# Designing a minibinder for a glutaredoxin domain-containing protein

Target, a eukaryotic glutaredoxin domain-containing protein: MSAAQTKTDSIIAENAVAVFSKSYCPYCKATKQLLNDLNAKYYSIELDQVDDGSAIQAYLKEKTNQGSVPNIFIGQKHVGGNSDLQAKNKKELEAQLKELNVIVA

Starting binder: ESEEMRRLKRIAYRIYYILEKDGDLFSKEERKALMEIQDILFEYLKKKPGYKLREEDYEEIINQ

Predicted structure:
């Protein structure tokens, strides 16, 4: 098991909401804005700012069949990218996030 | 969509493309400056009624 695989799997396992991101990506910023608007706690990693970012992104493509960022996981399940998150029913998404105890009061 | 918005959107997505494909040609300070310009443009566009961030826009602009 590669170091990138271990790190990626740990991030997904340890965080109810995980966003694999790049700091300059406007779609990543939109994802973070939606989560912030819902007062949701999330973990994000900026793959352009870490030495193993390319390896993580390659592993994510193998794992999820998605090579692009943002690459989003909620409740350890792959959601997809920004368009997939934005397409969710907002009330259902908010309810899911509340059940995961990530909504900040 | 106004001609002005189309021009600004084209610039913003071209900066994103450069950062993705050619970012390592620039220093950290130069990349930061490009990111700041990109941010200004997207923040301006986001304030306009009817603006939506579309993945199709990136593909359309890059393939011109």
């Amino acid at each position: 098991m590669s170091a990138a695989q271990t790190k990626t799997d740990s991030i997904i396992a340890e965080n109810a909401v995980a966003v694999f991101s790049k700091s300059y990506c406007p779609y990543c910023k939109a994802t973070k804005q939606l989560l912030n608007d819902l007062n949701a706690k999330y973990y994000s990693i900026e793959l352009d700012q870490v030495d193993d970012g390319s390896a993580i992104q390659a592993y994510l493509k193998e794992k999820t069949n998605q090579g692009s960022v943002p690459n989003i996981f909620i409740g350890q399940k792959h959601v997809g990218g920004n368009s997939d998150l934005q397409a969710k029913n907002k009330k259902e998404l908010e309810a899911q996030l509340k059940e995961l105890n990530v909504i900040v009061a | 969509e106004s001609e002005e918005m189309r021009r600004l959107k084209r610039i913003a997505y071209r900066i994103y493309y450069i950062l993705e494909k050619d970012g390592d040609l620039f220093s950290k300070e130069e990349r930061k400056a490009l990111m700041e310009i990109q941010d200004i443009l997207f923040e301006y566009l986001k304030k306009k009624p009817g603006y939506k961030l579309r993945e199709e826009d990136y593909e359309e602009i890059i393939n011109q």

Every structure and effect on binding described here comes from computation, not experiment.

## p.Tyr13Glu and p.Glu55Asn

Does this pair bring any binding benefit? None: it is a large predicted liability. Binder Tyr13 grazes target Tyr27, and binder Glu55 rests against the same ring. With both replaced, no reliable binding arrangement emerges. The template, meaning the best design so far, remains the starting binder.

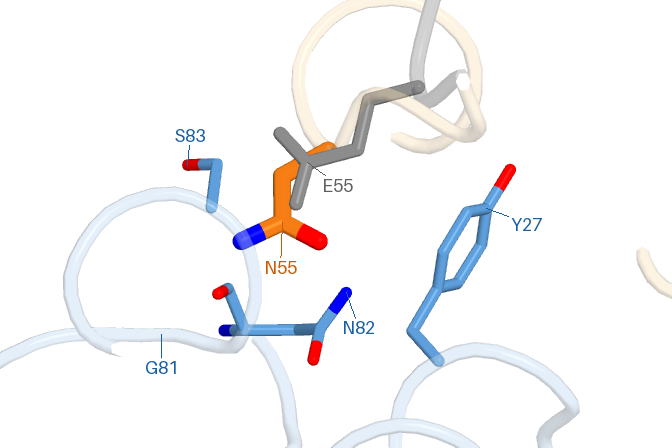
p.Glu55Asn near target Tyr27 and Ser83, with the old side chain gray, the new one orange and target residues blue. These views use one predicted model apiece and draw its polar contacts as dashes; the text follows the consensus of the predictions, so the two can differ.

## p.Glu20Asp and p.Met35His

Do these mutations make a better, worse or equivalent binder? A better one, as modelled. In binder helix 1, the shorter Asp20 keeps the salt bridge to target Lys22 and the hydrogen bond to target Tyr24. In helix 2, His35 gives up methionine's contact with target Ser23, stays against Tyr24 and hydrogen-bonds to target Lys29.

Binder Tyr13 also gains a hydrogen bond to target Tyr27, which binder Tyr58 now touches. The added polar contacts may explain the gain. This variant becomes the template.

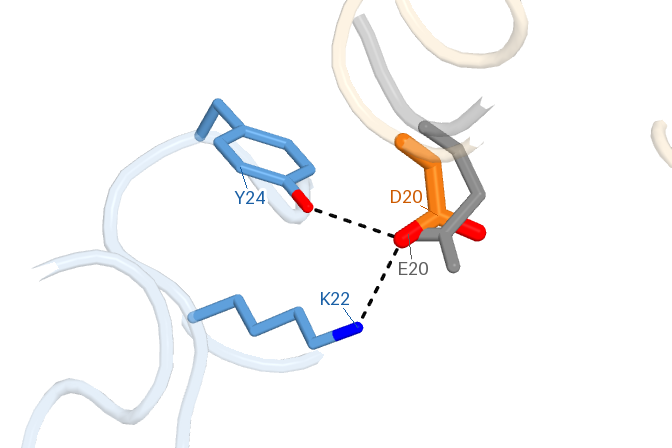
p.Glu20Asp beside target Lys22 and Tyr24.

## p.Glu36Arg and p.Gln38Gly

Is this pair an upgrade? No, it is a steep predicted downgrade, with no dependable placement on the target. Binder Glu36 has no lasting target contact, but Gln38 hydrogen-bonds to the backbone of target Tyr24. Glycine cannot supply that side-chain bond and may also loosen helix 2.

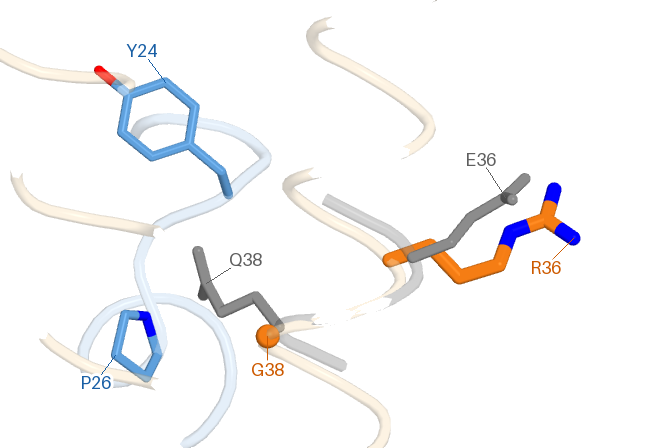
p.Gln38Gly and p.Glu36Arg, overlaid on the template's pose, with target Tyr24 and Pro26.

## p.Tyr13Gln and p.Tyr16Glu

What is the net effect of these mutations on binding? A large computed loss, leaving the complex uncertain. In the template, binder Tyr16 lies across target Tyr24, Cys25, Pro26 and Tyr27, while binder Tyr13 bonds to Tyr27. Flexible polar side chains probably cover this ring-rich patch poorly.

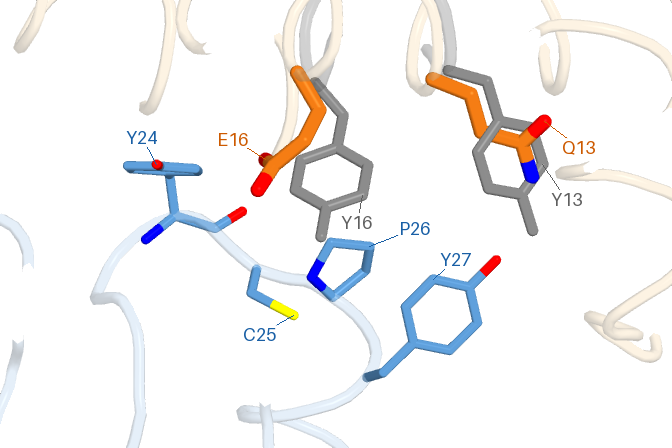
p.Tyr16Glu and p.Tyr13Gln, overlaid on the template's pose, with target Tyr24 to Tyr27.

## p.Tyr16Glu and p.Glu55Ile

Is there any benefit from this combination? No, predicted binding suffers badly and no trustworthy arrangement appears. Binder Tyr13 stays this time, but Tyr16 again gives way to a carboxylate, which is costly to bury. Changing binder Glu55, beside target Tyr27, may contribute too.

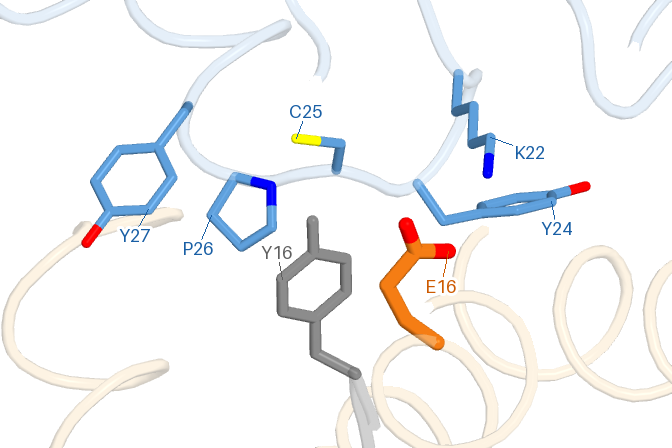
p.Tyr16Glu with target Lys22 and Tyr24 to Tyr27.

## p.Leu19Met and p.His35Met

Is this variant better, worse or equivalent? Much worse, by prediction. Binder Met19 touches target Tyr24 as leucine does. Binder Met35 regains target Ser23 but loses histidine's hydrogen bond to target Lys29, and the bond from binder Tyr13 to target Tyr27 also disappears. This suggests that His35 is useful, although Met19 may share responsibility.

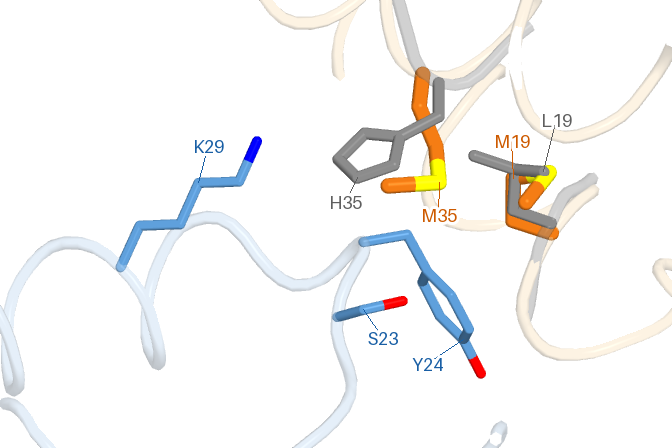
p.His35Met and p.Leu19Met near target Ser23, Tyr24 and Lys29.

## p.Leu19Trp and p.Asp20Trp

Are these tryptophans an upgrade? No, a major modelled downgrade, with no convincing fit. Binder Leu19 and Asp20 both lie against target Tyr24, where such bulky rings may not have room. Tryptophan also cannot reproduce aspartate's salt bridge to target Lys22.

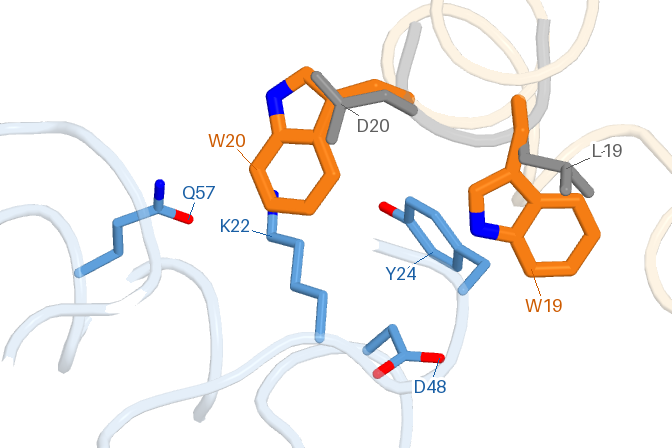
p.Asp20Trp and p.Leu19Trp, overlaid on the template's pose, near target Lys22 and Tyr24.

## p.Tyr13Phe and p.Tyr16Glu

How does binding change overall with this pair? It falls sharply in the prediction, and the binder's placement is unreliable. Binder position 13 keeps a ring but loses the hydroxyl that can bond to target Tyr27. Glu16 has now fared poorly with three different partners, which points to a need for the broad ring of binder Tyr16.

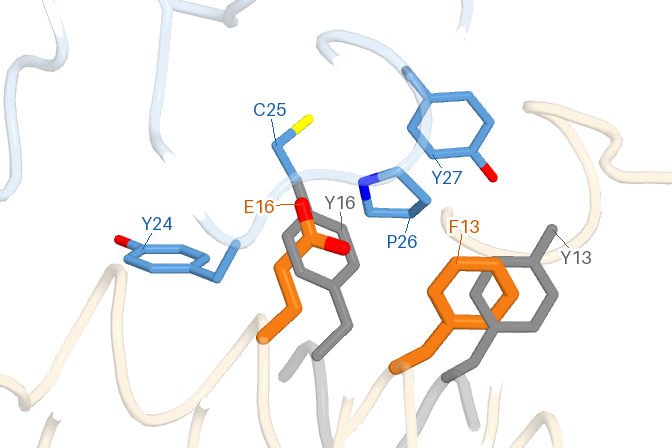
p.Tyr16Glu and p.Tyr13Phe with target Tyr24 to Tyr27.

## p.Ala12Gly and p.Tyr13Phe

Does binding benefit from these mutations? Yes, a benefit is predicted. Binder Phe13 gives up the hydrogen bond to target Tyr27 but lies against both Pro26 and Tyr27, nonpolar surfaces that suit a plain ring. Binder Glu55 moves from Tyr27 to target Ser83, and the backbone of binder Tyr58 gains a hydrogen bond to Tyr27.

Neither alanine nor glycine at binder position 12 makes steady target contact, though an indirect effect is possible. Both mutations enter the template. Since Phe13 is tolerated here, Glu16 looks the likelier cause of the previous trial's loss.

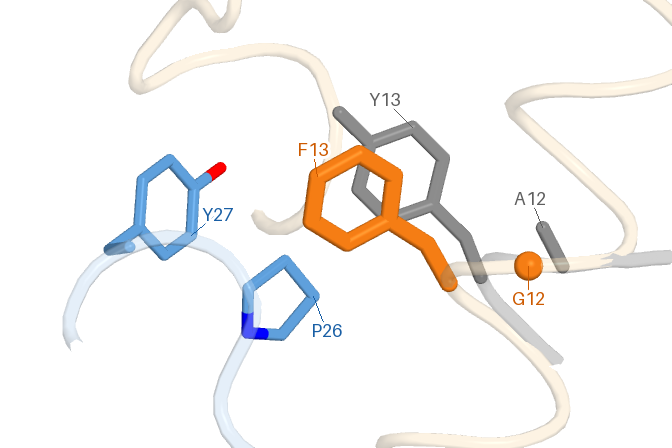
p.Tyr13Phe and p.Ala12Gly with target Pro26 and Tyr27.

## p.Leu19Phe and p.Lys32Glu

Does this pair improve the binder, worsen it or leave it level? It worsens the computed result greatly. Binder Phe19 still meets target Tyr24, but binder Asp20 no longer nestles against that ring, perhaps through crowding. Binder position 32 has no steady target contact with either charge. The contacts hardly explain so large a drop.

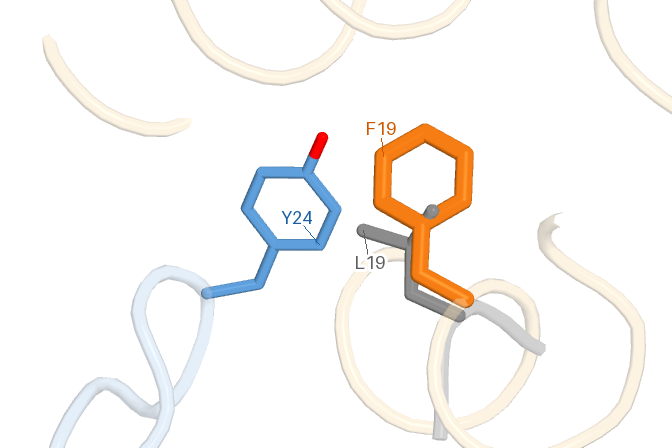
p.Leu19Phe beside target Tyr24.

## p.Leu53Gln and p.Tyr58Ile

Does this combination count as an upgrade? No, it is a severe predicted downgrade, without a credible complex. Leu53, in a binder loop, covers target Pro26 and Tyr27, while Tyr58 in helix 3 also rests on Tyr27. A polar amide and the loss of a ring probably weaken this nonpolar cover.

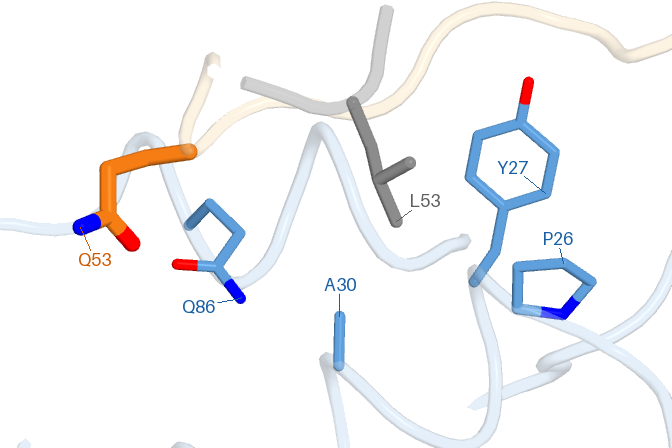
p.Leu53Gln, overlaid on the template's pose, near target Pro26, Tyr27 and Ala30.

## p.Asp39Glu and p.Asp57Tyr

What do these mutations do to binding on balance? They cause a heavy predicted loss. Binder Glu39 keeps the salt bridge to target Lys29, and binder position 57 only brushes target Tyr27 before and after. Binder Glu55 even gains contact with Tyr27 and a hydrogen bond to the backbone of target Ser83. The contacts leave this outcome unexplained.

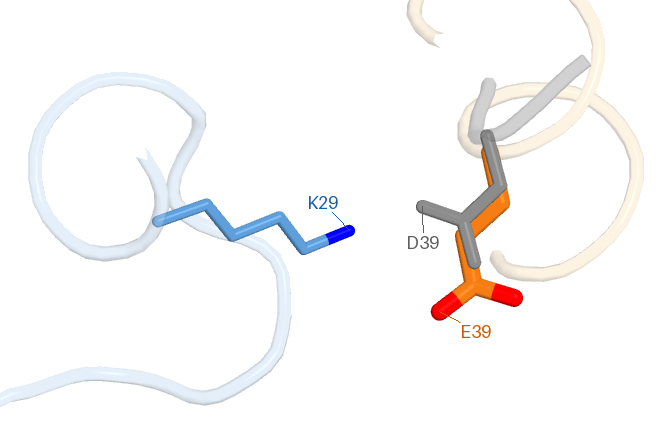
p.Asp39Glu beside target Lys29.

## p.Tyr16Gln and p.Leu53Thr

Is any binding gained from this pair? None: it is a serious modelled liability, and no reliable fit is found. Binder Tyr16 and Leu53 both cover target Pro26 and Tyr27. Their replacements are uncharged, so smaller size and greater polarity may be enough to spoil the interface.

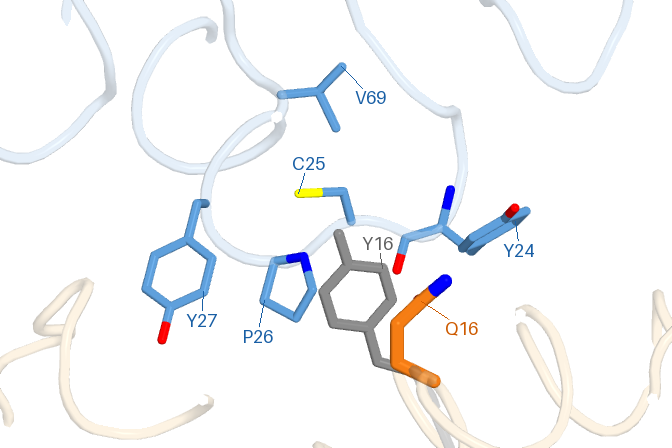
p.Tyr16Gln, overlaid on the template's pose, with target Tyr24 to Tyr27 and Val69.

## p.Leu19Met and p.Asp39Pro

How does this variant compare with the template? It is expected to bind far worse. Binder Met19 keeps contact with target Tyr24, but target Lys29 loses both its salt bridge to binder position 39 and its hydrogen bond to binder His35. Proline lacks the charge and may distort helix 2.

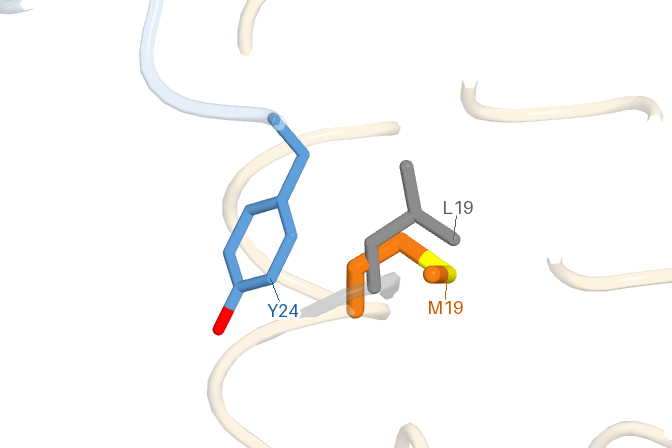
p.Leu19Met beside target Tyr24.

## p.Phe13Met and p.Leu53Phe

Is this exchange an upgrade? No, a large computed downgrade, with the binding arrangement in doubt. Binder Phe13 and Leu53 both contact target Pro26 and Tyr27. The replacements are still hydrophobic, which suggests that shape matters at one or both positions.

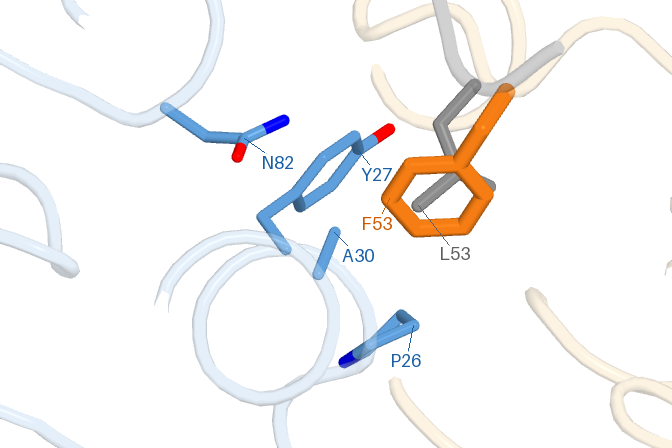
p.Leu53Phe near target Pro26, Tyr27 and Ala30.

## p.Phe13Tyr and p.His35Glu

What is the net result of this pair? A large loss in predicted binding. Binder Glu35 forms a salt bridge with target Lys29 but loses the contact with target Ser23 that His35 makes in this template. Binder Tyr13 leaves target Pro26 and only skims Tyr27. Binder Glu55 returns to Tyr27, while binder Tyr58 loses its backbone bond to it. The new salt bridge apparently cannot offset the other changes.

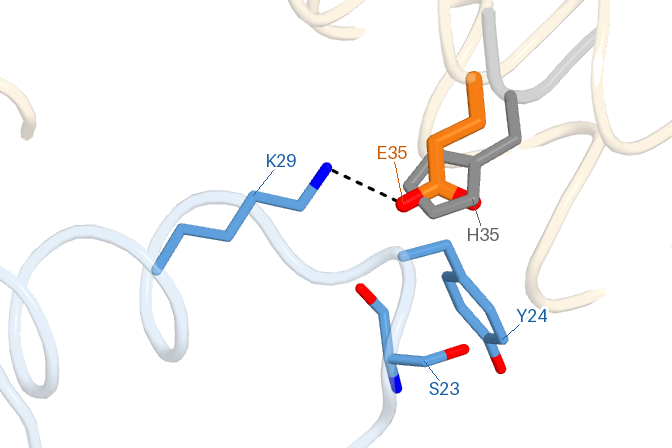
p.His35Glu with target Ser23, Tyr24 and Lys29.

## The resulting design

The best design carries p.Ala12Gly, p.Tyr13Phe, p.Glu20Asp and p.Met35His. It is predicted to bind far better than the starting binder, with a confidently modelled interface.

Final binder: ESEEMRRLKRIGFRIYYILDKDGDLFSKEERKALHEIQDILFEYLKKKPGYKLREEDYEEIINQ

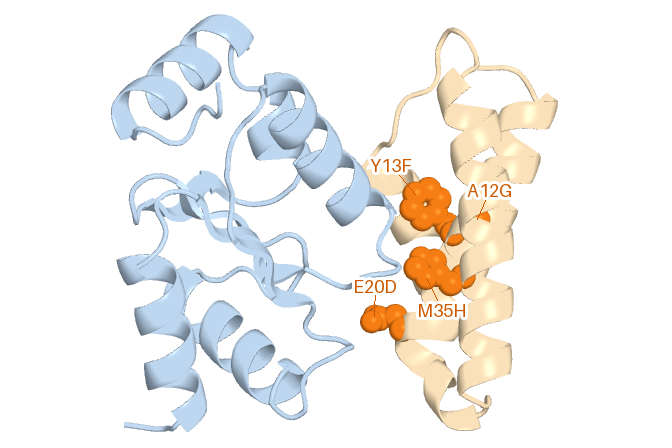
The final complex, with the target pale blue, the binder pale orange and side chains that differ from the start as orange spheres.

## What this target wants from a binder

Because the mutations come in pairs, each single-position preference is an inference. The predictions favor close, largely nonpolar cover of target Tyr24 to Tyr27: aromatic rings at binder Phe13, Tyr16 and Tyr58, and leucines at binder positions 19 and 53. Binder Phe42 also rests on target Pro26, though it is never varied.

Around this core, they favor short acidic side chains at binder Asp20 and Asp39, facing target Lys22 and Lys29 respectively. Hydrogen bonds complete the interface: binder His35 to target Lys29, binder Gln38 to the target Tyr24 backbone, binder Glu55 to target Ser83, and the backbones of binder Arg54 and Tyr58 to target Tyr27.

The predictions argue against trading binder Tyr16 for glutamate or glutamine, putting polar or bulkier residues in place of either leucine, and introducing glycine at position 38 or proline at 39. Even a variant that keeps or adds a salt bridge can fare much worse.